Student: The target is thymidylate kinase from Actinomycetes: MSETVPAIPTQTRLEPESRGLFISFEGGEAVGKSTQIAALTRKFESLGRNVVLTREPGGTDPFGVQVRQLVQHGVDLNPKAEALLYAADRSYHVATKIRPALAAGSVVITDRYLDSSVAYQGGGRDLGNDVYDLSLWATNGLLPDVTILLDADPVQALARREGATDRIEAEPLAFHQAVRSRYLQLAKENPQRFVVIDATGDIQTVSEQIWQAISEKAAALLSATEPGGGTR

The starting nanobody is: QVQLQESGGGLVQAGGSLRLSCAASGRTGRIWSMAWFRQTPGKEREFVAAIRLNKGKTLYADSVKGRLTISRGNAKNTVSLQMNVLKPDDTAVYYCAALWVTMFTSEFYWGQGTQVTVSS

Computed backbone of the complex, before any changes:
């Protein structure tokens, strides 16, 4: 008498807890992105997740570092050439670092991604929506699962920067307000992945709001996956 | 990254006019806007006017509205400050500035300044 056997049992589908999760942080200058990224990293690590931290431009070495140097110290580029350079950095970053990390089940947290190009180059440099389409092409359509937009009034955000308030003038604020407006428009157009967080609160309160938003979005992503060993 | 050269300063009688000019060189493709500031001895540098290079939108300090006009110059990456009905209180060193931006940073560059002296 055979004691068992399905010739091939229905496999338990483990959704690895390590299913890759791609998170981007966006926002203007001085909104506290690095502080909040560090807090979120500690939270994921306390839950046993491997975290890959990266940034744009310059998320890869040597290529991304070289691109960052070209932007800071290279020849003067026309706006389209500059946009293409950022897209090249992004294409390589996605292909060689982000996608492999996601495939390995890591949480990837990037400080800036394609939305920065849209906000800074499209909103502040007048390149329009072509920058968004370029980035989708360059990355084969990779978007973050969650985009955390840290939003703050540039007056409040810049006033926190080392106390150089005697140089905060209306003209630099106009640039930062233009960037902020473009980010808020992006969030309105992409509500499924964007979460807008008021970054003017204390560090702990902002960190808690970010975690709540990630937990809600991650739950939705997990519900799209076929259940593993819970199915019988 | 950006060098700024002011010109047009000098001595002028009260009620007179003066036109300052500033030309940017170097990495000018990322200049978002150019501006004028002024400083009298013992005081902090004061915003005067700014203009966005690609759109032409202007911004003025309340203290100079109606008398000073910023505009783009004839040459690329050049701005002018037309100063009319000058008063002794307009005596200052006038500085040109440029806001230079990338995807991840902004930097503010200064010229060396040009003296404007308004005699009574």
């Amino acid at each position: 008498m055979s004691e068992t056997v399905p010739a091939i049992p229905t496999q338990t589908r483990l959704e690895p807890e390590s299913r890759g999760l791609f998170i981007s942080f966006e926002g203007g200058e001085a909104v506290g992105k690095s502080t909040q990224i560090a807090a979120l990293t500690r939270k994921f690590e306390s839950l046993g997740r491997n975290v890959v931290l990266t940034r744009e431009p310059g998320g890869t070495d040597p290529f991304g570092v070289q691109v960052r140097q070209l932007v800071q110290h290279g020849v003067d580029l026309n706006p389209k050439a500059e946009a293409l350079l950022y897209a090249a950095d992004r294409s390589y970053h996605v292909a060689t670092k982000i996608r492999p990390a996601l495939a390995a089940g890591s949480v990837v947290i990037t400080d800036r991604y394609l939305d920065s190009s849209v906000a800074y180059q499209g909103g502040g440099r007048d390149l329009g929506n072509d920058v968004y389409d370029l980035s989708l092409w360059a990355t084969n359509g990779l978007l973050p699962d969650v985009t955390i937009l840290l939003d703050a009034d540039p007056v409040q955000a810049l006033a926190r920067r080392e106390g150089a308030t005697d140089r905060i003038e209306a003209e630099p604020l106009a640039f930062h307000q233009a960037v902020r407006s473009r980010y808020l428009q992006l969030a309105k157009e992409n509500p499924q992945r964007f979460v807008v967080i008021d970054a003017t609160g204390d560090i702990q309160t902002v960190s808690e709001q970010i975690w709540q938003a990630i937990s809600e979005k991650a739950a939705a992503l997990l519900s799209a996956t076929e259940p593993g060993g819970g199915t019988r | 990254q950006v060098q700024l050269q002011e010109s047009g300063g000098g001595l002028v009688q009260a009620g007179g006019s003066l036109r300052l000019s500033c030309a940017a060189s170097g990495r000018t493709g990322r200049i978002w806007s150019m501006a004028w500031f002024r400083q009298t001895p013992g005081k902090e540098r004061e915003f005067v006017a700014a203009i966005r290079l690609n759109k032409g939108k202007t911004l003025y300090a309340d203290s100079v509205k109606g008398r000073l006009t910023i505009s783009r110059g004839n040459a690329k990456n050049t701005v002018s400050l037309q100063m009319n009905v000058l008063k002794p209180d307009d005596t200052a060193v006038y500085y040109c500035a440029a806001l230079w931006v990338t995807m991840f940073t902004s930097e503010f560059y200064w010229g060396q300044g040009t003296q404007v002296t308004v005699s009574s």

How does it sit?

Tutor: All structures and binding effects here are predicted, not measured. Numbering is sequential along each chain. In CDR1, Arg27 hydrogen-bonds to the backbone of target Val71, Gln72 and Gly74, while Arg30 forms a salt bridge with target Glu82. In CDR3, Met103 lies against target Tyr86, and Phe104 against target Pro57 and Arg68.

Student: What does the first round's swap, F104W, do?

Tutor: It is predicted to diminish binding. Phenylalanine fits against target Pro57, Arg68, Val71 and Gln72, whereas tryptophan leaves the nanobody without a reliable placement. Its larger ring may crowd the site.

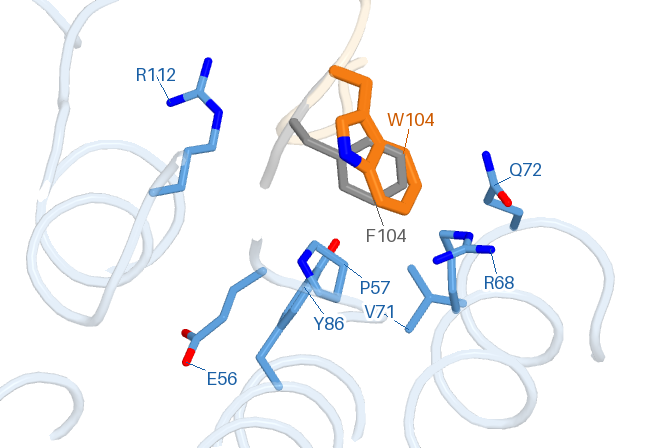
F104W beside target Pro57, Arg68 and Gln72, with the old side chain gray, the new orange and target residues blue. These views use one predicted model apiece and draw its polar contacts as dashes; only those that persist from model to model count as bonds in the text.

Student: And G26K and W32Q in CDR1, with M103L?

Tutor: Predicted affinity is lower, and the binding mode is uncertain. Binder Trp32 normally covers target Ala174 and Phe175, and Met103 meets target Tyr86. Lost hydrophobic packing is plausible, but no swap is isolated.

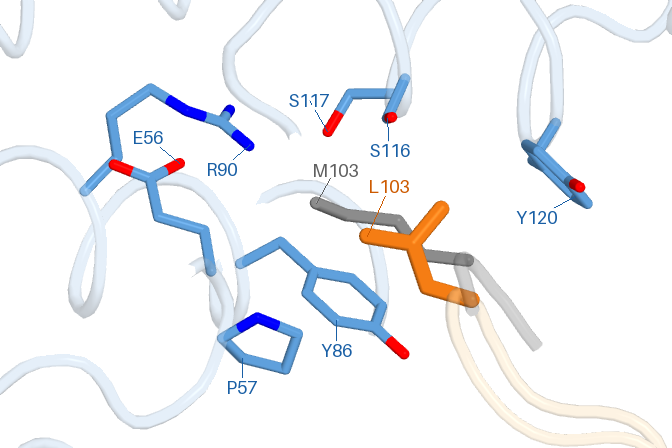
M103L beside target Pro57, Tyr86 and Ser116.

Student: What about G29S in CDR1?

Tutor: It is predicted to boost binding and is carried forward. Serine keeps glycine's backbone hydrogen bond to target Asp76, and its hydroxyl adds bonds to target Asp76 and the Leu77 backbone, probably anchoring the loop.

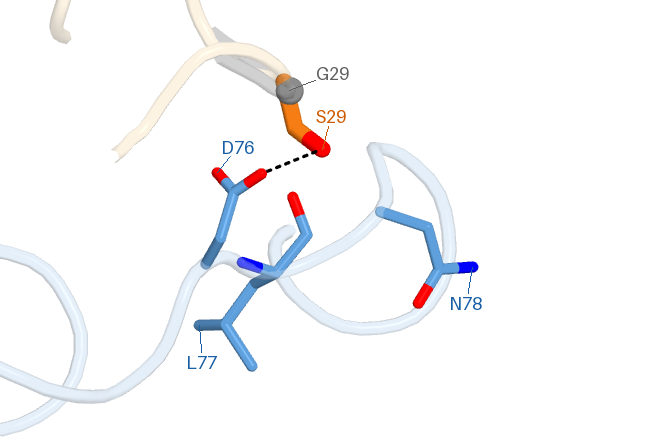
G29S beside target Asp76, Leu77 and Asn78.

Student: How does V101P in CDR3 fare?

Tutor: It is predicted to be severely damaging. Valine rests on target Phe175, while proline yields no dependable complex, perhaps because its ring distorts the loop's backbone.

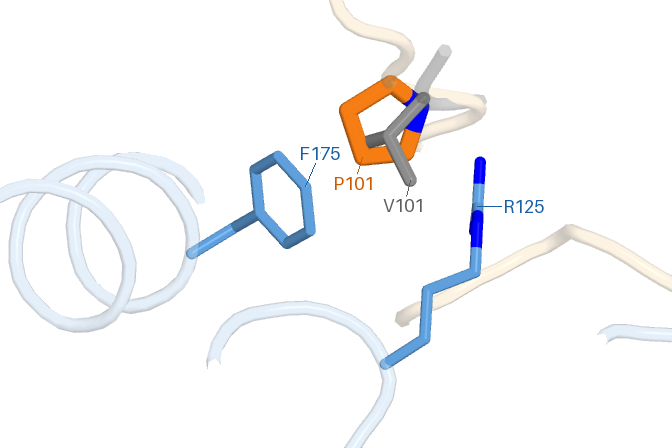
V101P beside target Arg125 and Phe175.

Student: What of R27N and S33A in CDR1, plus F104K?

Tutor: Predicted affinity is far lower, with no trustworthy placement. The swaps remove arginine's bonds to the target backbone, trim the serine touching target Glu171, and put a charge near target Pro57. Any could contribute.

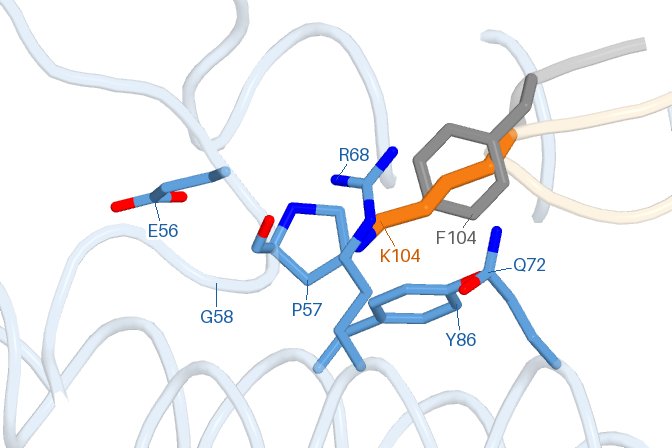
F104K, overlaid on the earlier design's pose, beside target Pro57, Arg68 and Gln72.

Student: And R27F with A50E in CDR2?

Tutor: The pair is predicted to be tolerated, without a gain, so it is not kept. Phenylalanine trades arginine's hydrogen bonds for packing along target Gly74 to Asp76, which may compensate. Binder position 50 shifts from target Glu171 to Pro172.

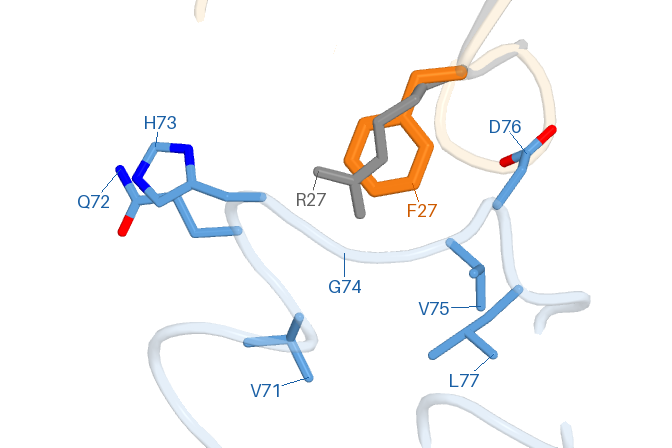
R27F beside target Gly74, Val75 and Asp76.

Student: What happens with G26R and S33T?

Tutor: They are expected to reduce affinity sharply, and the complex is unresolved. Binder Gly26 only grazes target Asp76, and Ser33 touches target Glu171. The loop may need glycine's flexibility or lack room for threonine's methyl.

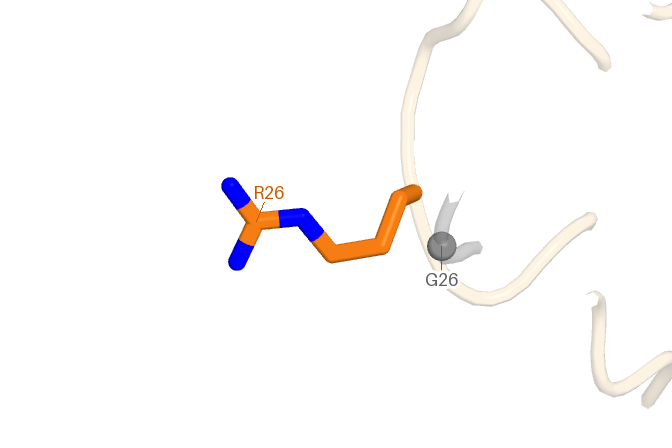
G26R, overlaid on the earlier design's pose, with no target residue close enough to draw.

Student: How about T102N and F108Y in CDR3?

Tutor: Together they are predicted to be highly advantageous, and both join the best design so far. Position 102 still only brushes the target, and Tyr108 keeps just target Pro172 from phenylalanine's contacts, which explains little. The benefit may be indirect: binder Arg52 gains a salt bridge with target Glu171, and binder Arg30 bonds to target Tyr120's backbone.

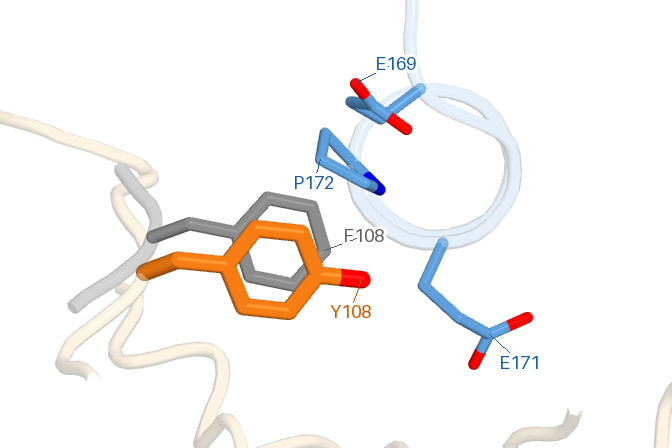
F108Y beside target Glu169, Glu171 and Pro172.

Student: And R27Q and S29T, with N54D in CDR2?

Tutor: This round is predicted to diminish binding. Of arginine's bonds to the target backbone, Gln27 retains only that to Gly74. Thr29 holds target Asp76 but loses the bond to Leu77, and Asp54 makes no lasting contact. Thinner hydrogen bonding may be responsible.

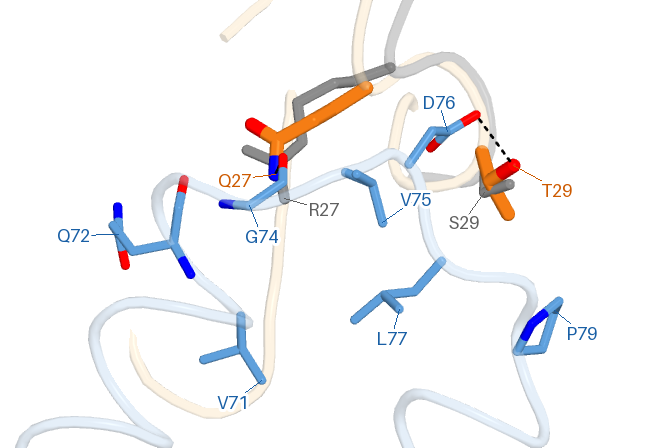
R27Q and S29T beside target Gly74, Asp76 and Leu77.

Student: What about R27L with M103F?

Tutor: Predicted affinity is much lower, and no convincing arrangement emerges. Leucine cannot supply arginine's hydrogen bonds, and a rigid ring may not fit where flexible methionine meets target Tyr86, Ser116 and Tyr120.

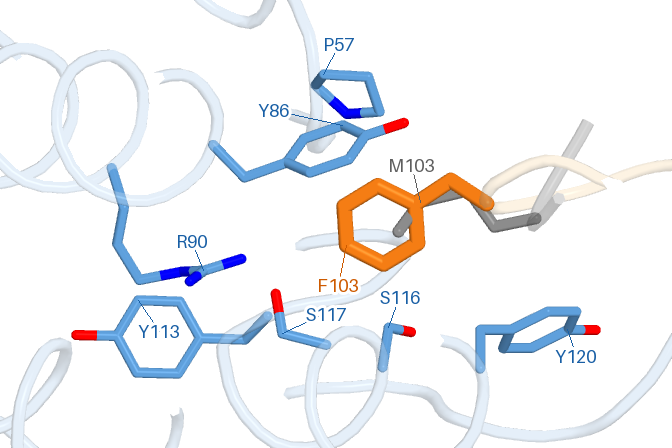
M103F beside target Tyr86, Ser116 and Tyr120.

Student: And R27L alone?

Tutor: It is predicted to be damaging, though less so. Leucine lies against target Val75 and Asp76 but gives up the backbone bonds. The comparison suggests that M103F adds harm in the pair.

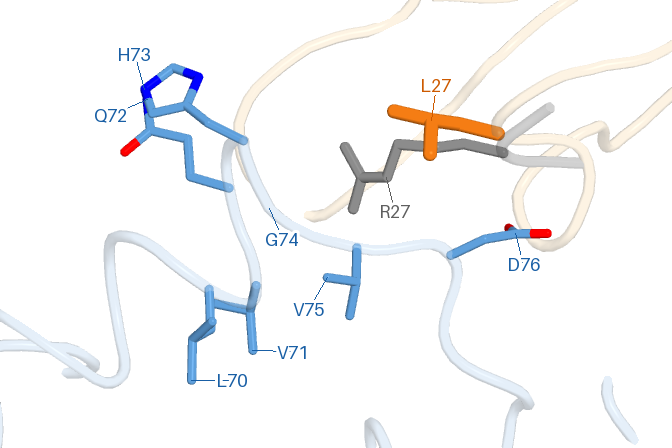
R27L beside target Gly74, Val75 and Asp76.

Student: What of L59D in CDR2, with L99I and N102M in CDR3?

Tutor: They are expected to reduce affinity greatly. Ile99 loses leucine's packing against target Glu171 and Pro172, and Asp59 finds no stable partner. Met102 reaches target Val71 and Gln72, apparently without offsetting the losses.

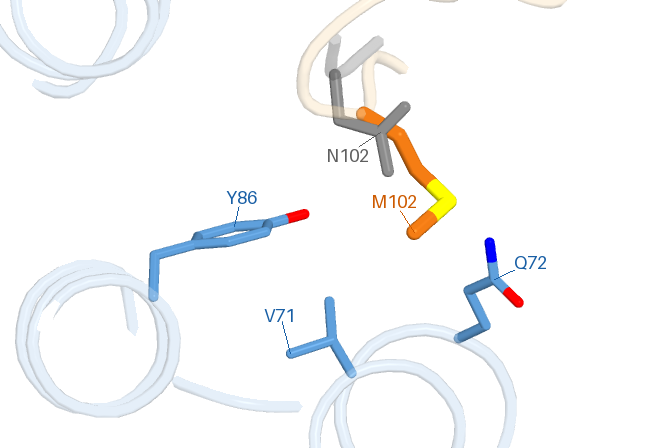
N102M beside target Val71, Gln72 and Tyr86.

Student: How do R30N, F104L and the CDR3 swap S106M fare?

Tutor: They are expected to enhance affinity, and all are kept. Asn30 replaces the salt bridge to target Glu82 with a hydrogen bond, and Leu104 retains target Pro57, Arg68 and Gln72. Met106 exchanges serine's bond to target His176 for broader packing across Pro172, Phe175 and His176. That may help, though the swaps share the credit.

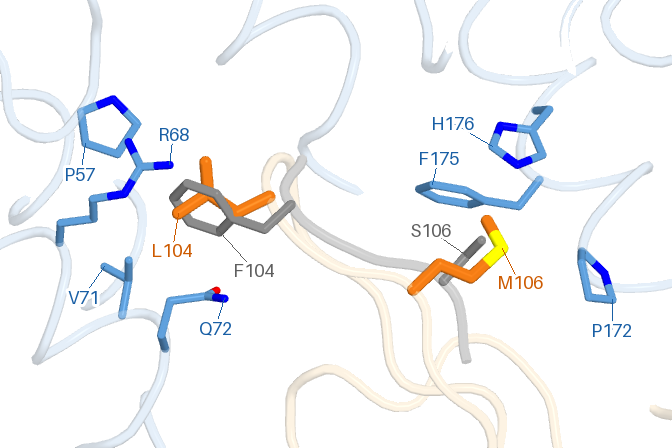
F104L and S106M beside target Pro57, Arg68, Phe175 and His176.

Student: And N54S with T105E in CDR3?

Tutor: Predicted affinity is about unchanged, so neither is adopted. Position 54 loses a faint contact with target Gly123. Glu105 lacks threonine's hydrogen bond to target Gln72, seemingly at little cost.

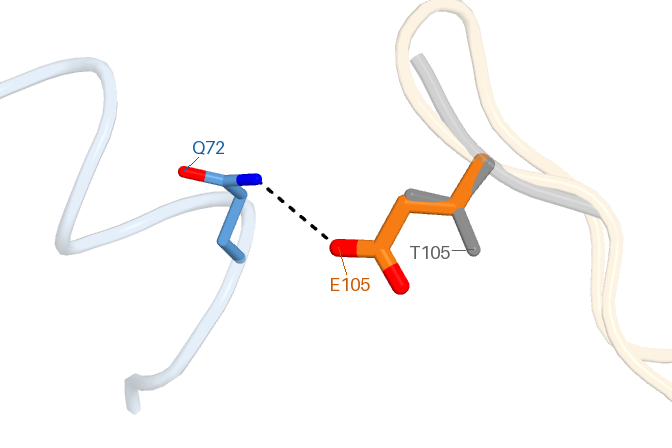
T105E beside target Gln72.

Student: What about T28N in CDR1, with N54D and L99I?

Tutor: This round is predicted to be very damaging, leaving the placement in doubt. Binder Thr28 normally holds target Asp76 through its backbone, and Leu99 covers target Glu171 and Pro172. L99I and N54D each recur in losing combinations, but neither is tried alone.

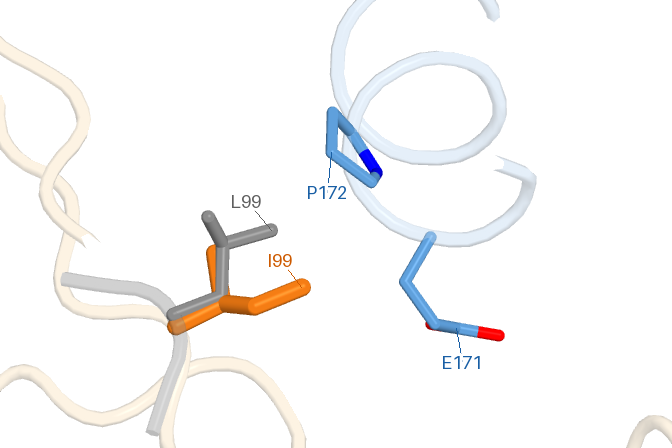
L99I beside target Glu171 and Pro172.

Student: And N54S with K57E, both in CDR2?

Tutor: They are predicted to diminish binding. Ser54 gains a hydrogen bond to target Asp126, but binder Arg52 loses its salt bridge to target Glu171. Position 57 has no steady contact either way, though negative charge might be unwelcome near this acidic surface.

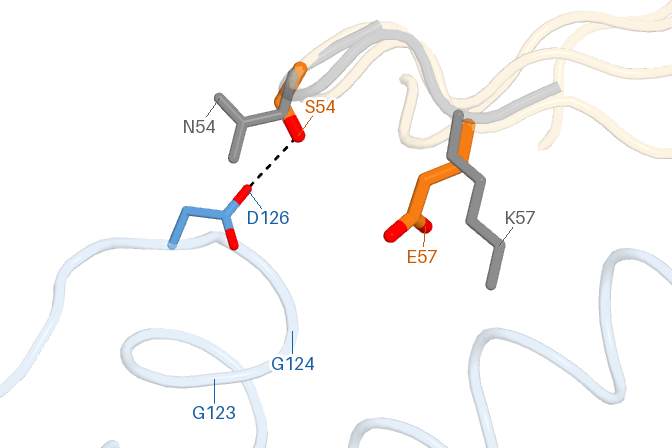
N54S and K57E with target Gly123, Gly124 and Asp126.

Student: What does T105E do alone?

Tutor: It is predicted to be tolerated, with no advantage, and is not kept. Binder positions 105 and 102 both lose hydrogen bonds to target Gln72, suggesting those bonds are dispensable.

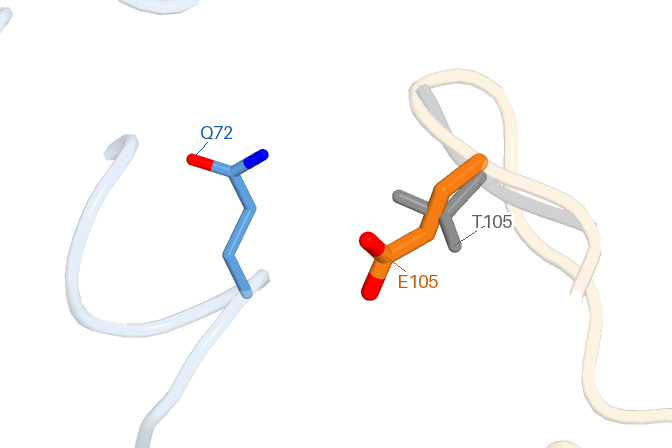
T105E as a single swap beside target Gln72.

Student: Which design is best overall?

Tutor: The one carrying G29S, R30N, T102N, F104L, S106M and F108Y, whose predicted affinity is far higher than the starting design's: QVQLQESGGGLVQAGGSLRLSCAASGRTSNIWSMAWFRQTPGKEREFVAAIRLNKGKTLYADSVKGRLTISRGNAKNTVSLQMNVLKPDDTAVYYCAALWVNMLTMEYYWGQGTQVTVSS

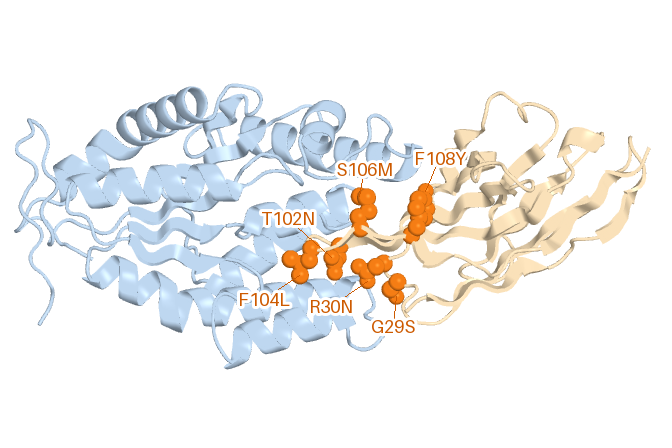
The final complex, target pale blue and binder pale orange, with changed side chains as orange spheres.

Student: What does this target want from a binder?

Tutor: The predictions favor hydrogen-bond donors in CDR1 facing target Val71 to Leu77: a long Arg27 and a small Ser29. Phenylalanine at 27 is tolerated alongside A50E, but leucine is disfavored.

In CDR3 they favor nonpolar side chains: Met103 against target Tyr86 and Tyr120, Leu104 against target Pro57, and Leu99, Val101 and Met106 over the target's Glu171 to His176 stretch. Binder Asn30, Asn102, Leu104, Met106 and Tyr108 are supported only in combinations, while position 105 accepts either threonine or glutamate.

They argue against proline at 101, tryptophan at 104 and probably phenylalanine at 103. With less certainty, they also discourage replacing the binder's Gly26 or Leu99, or placing acidic residues at its positions 54, 57 and 59.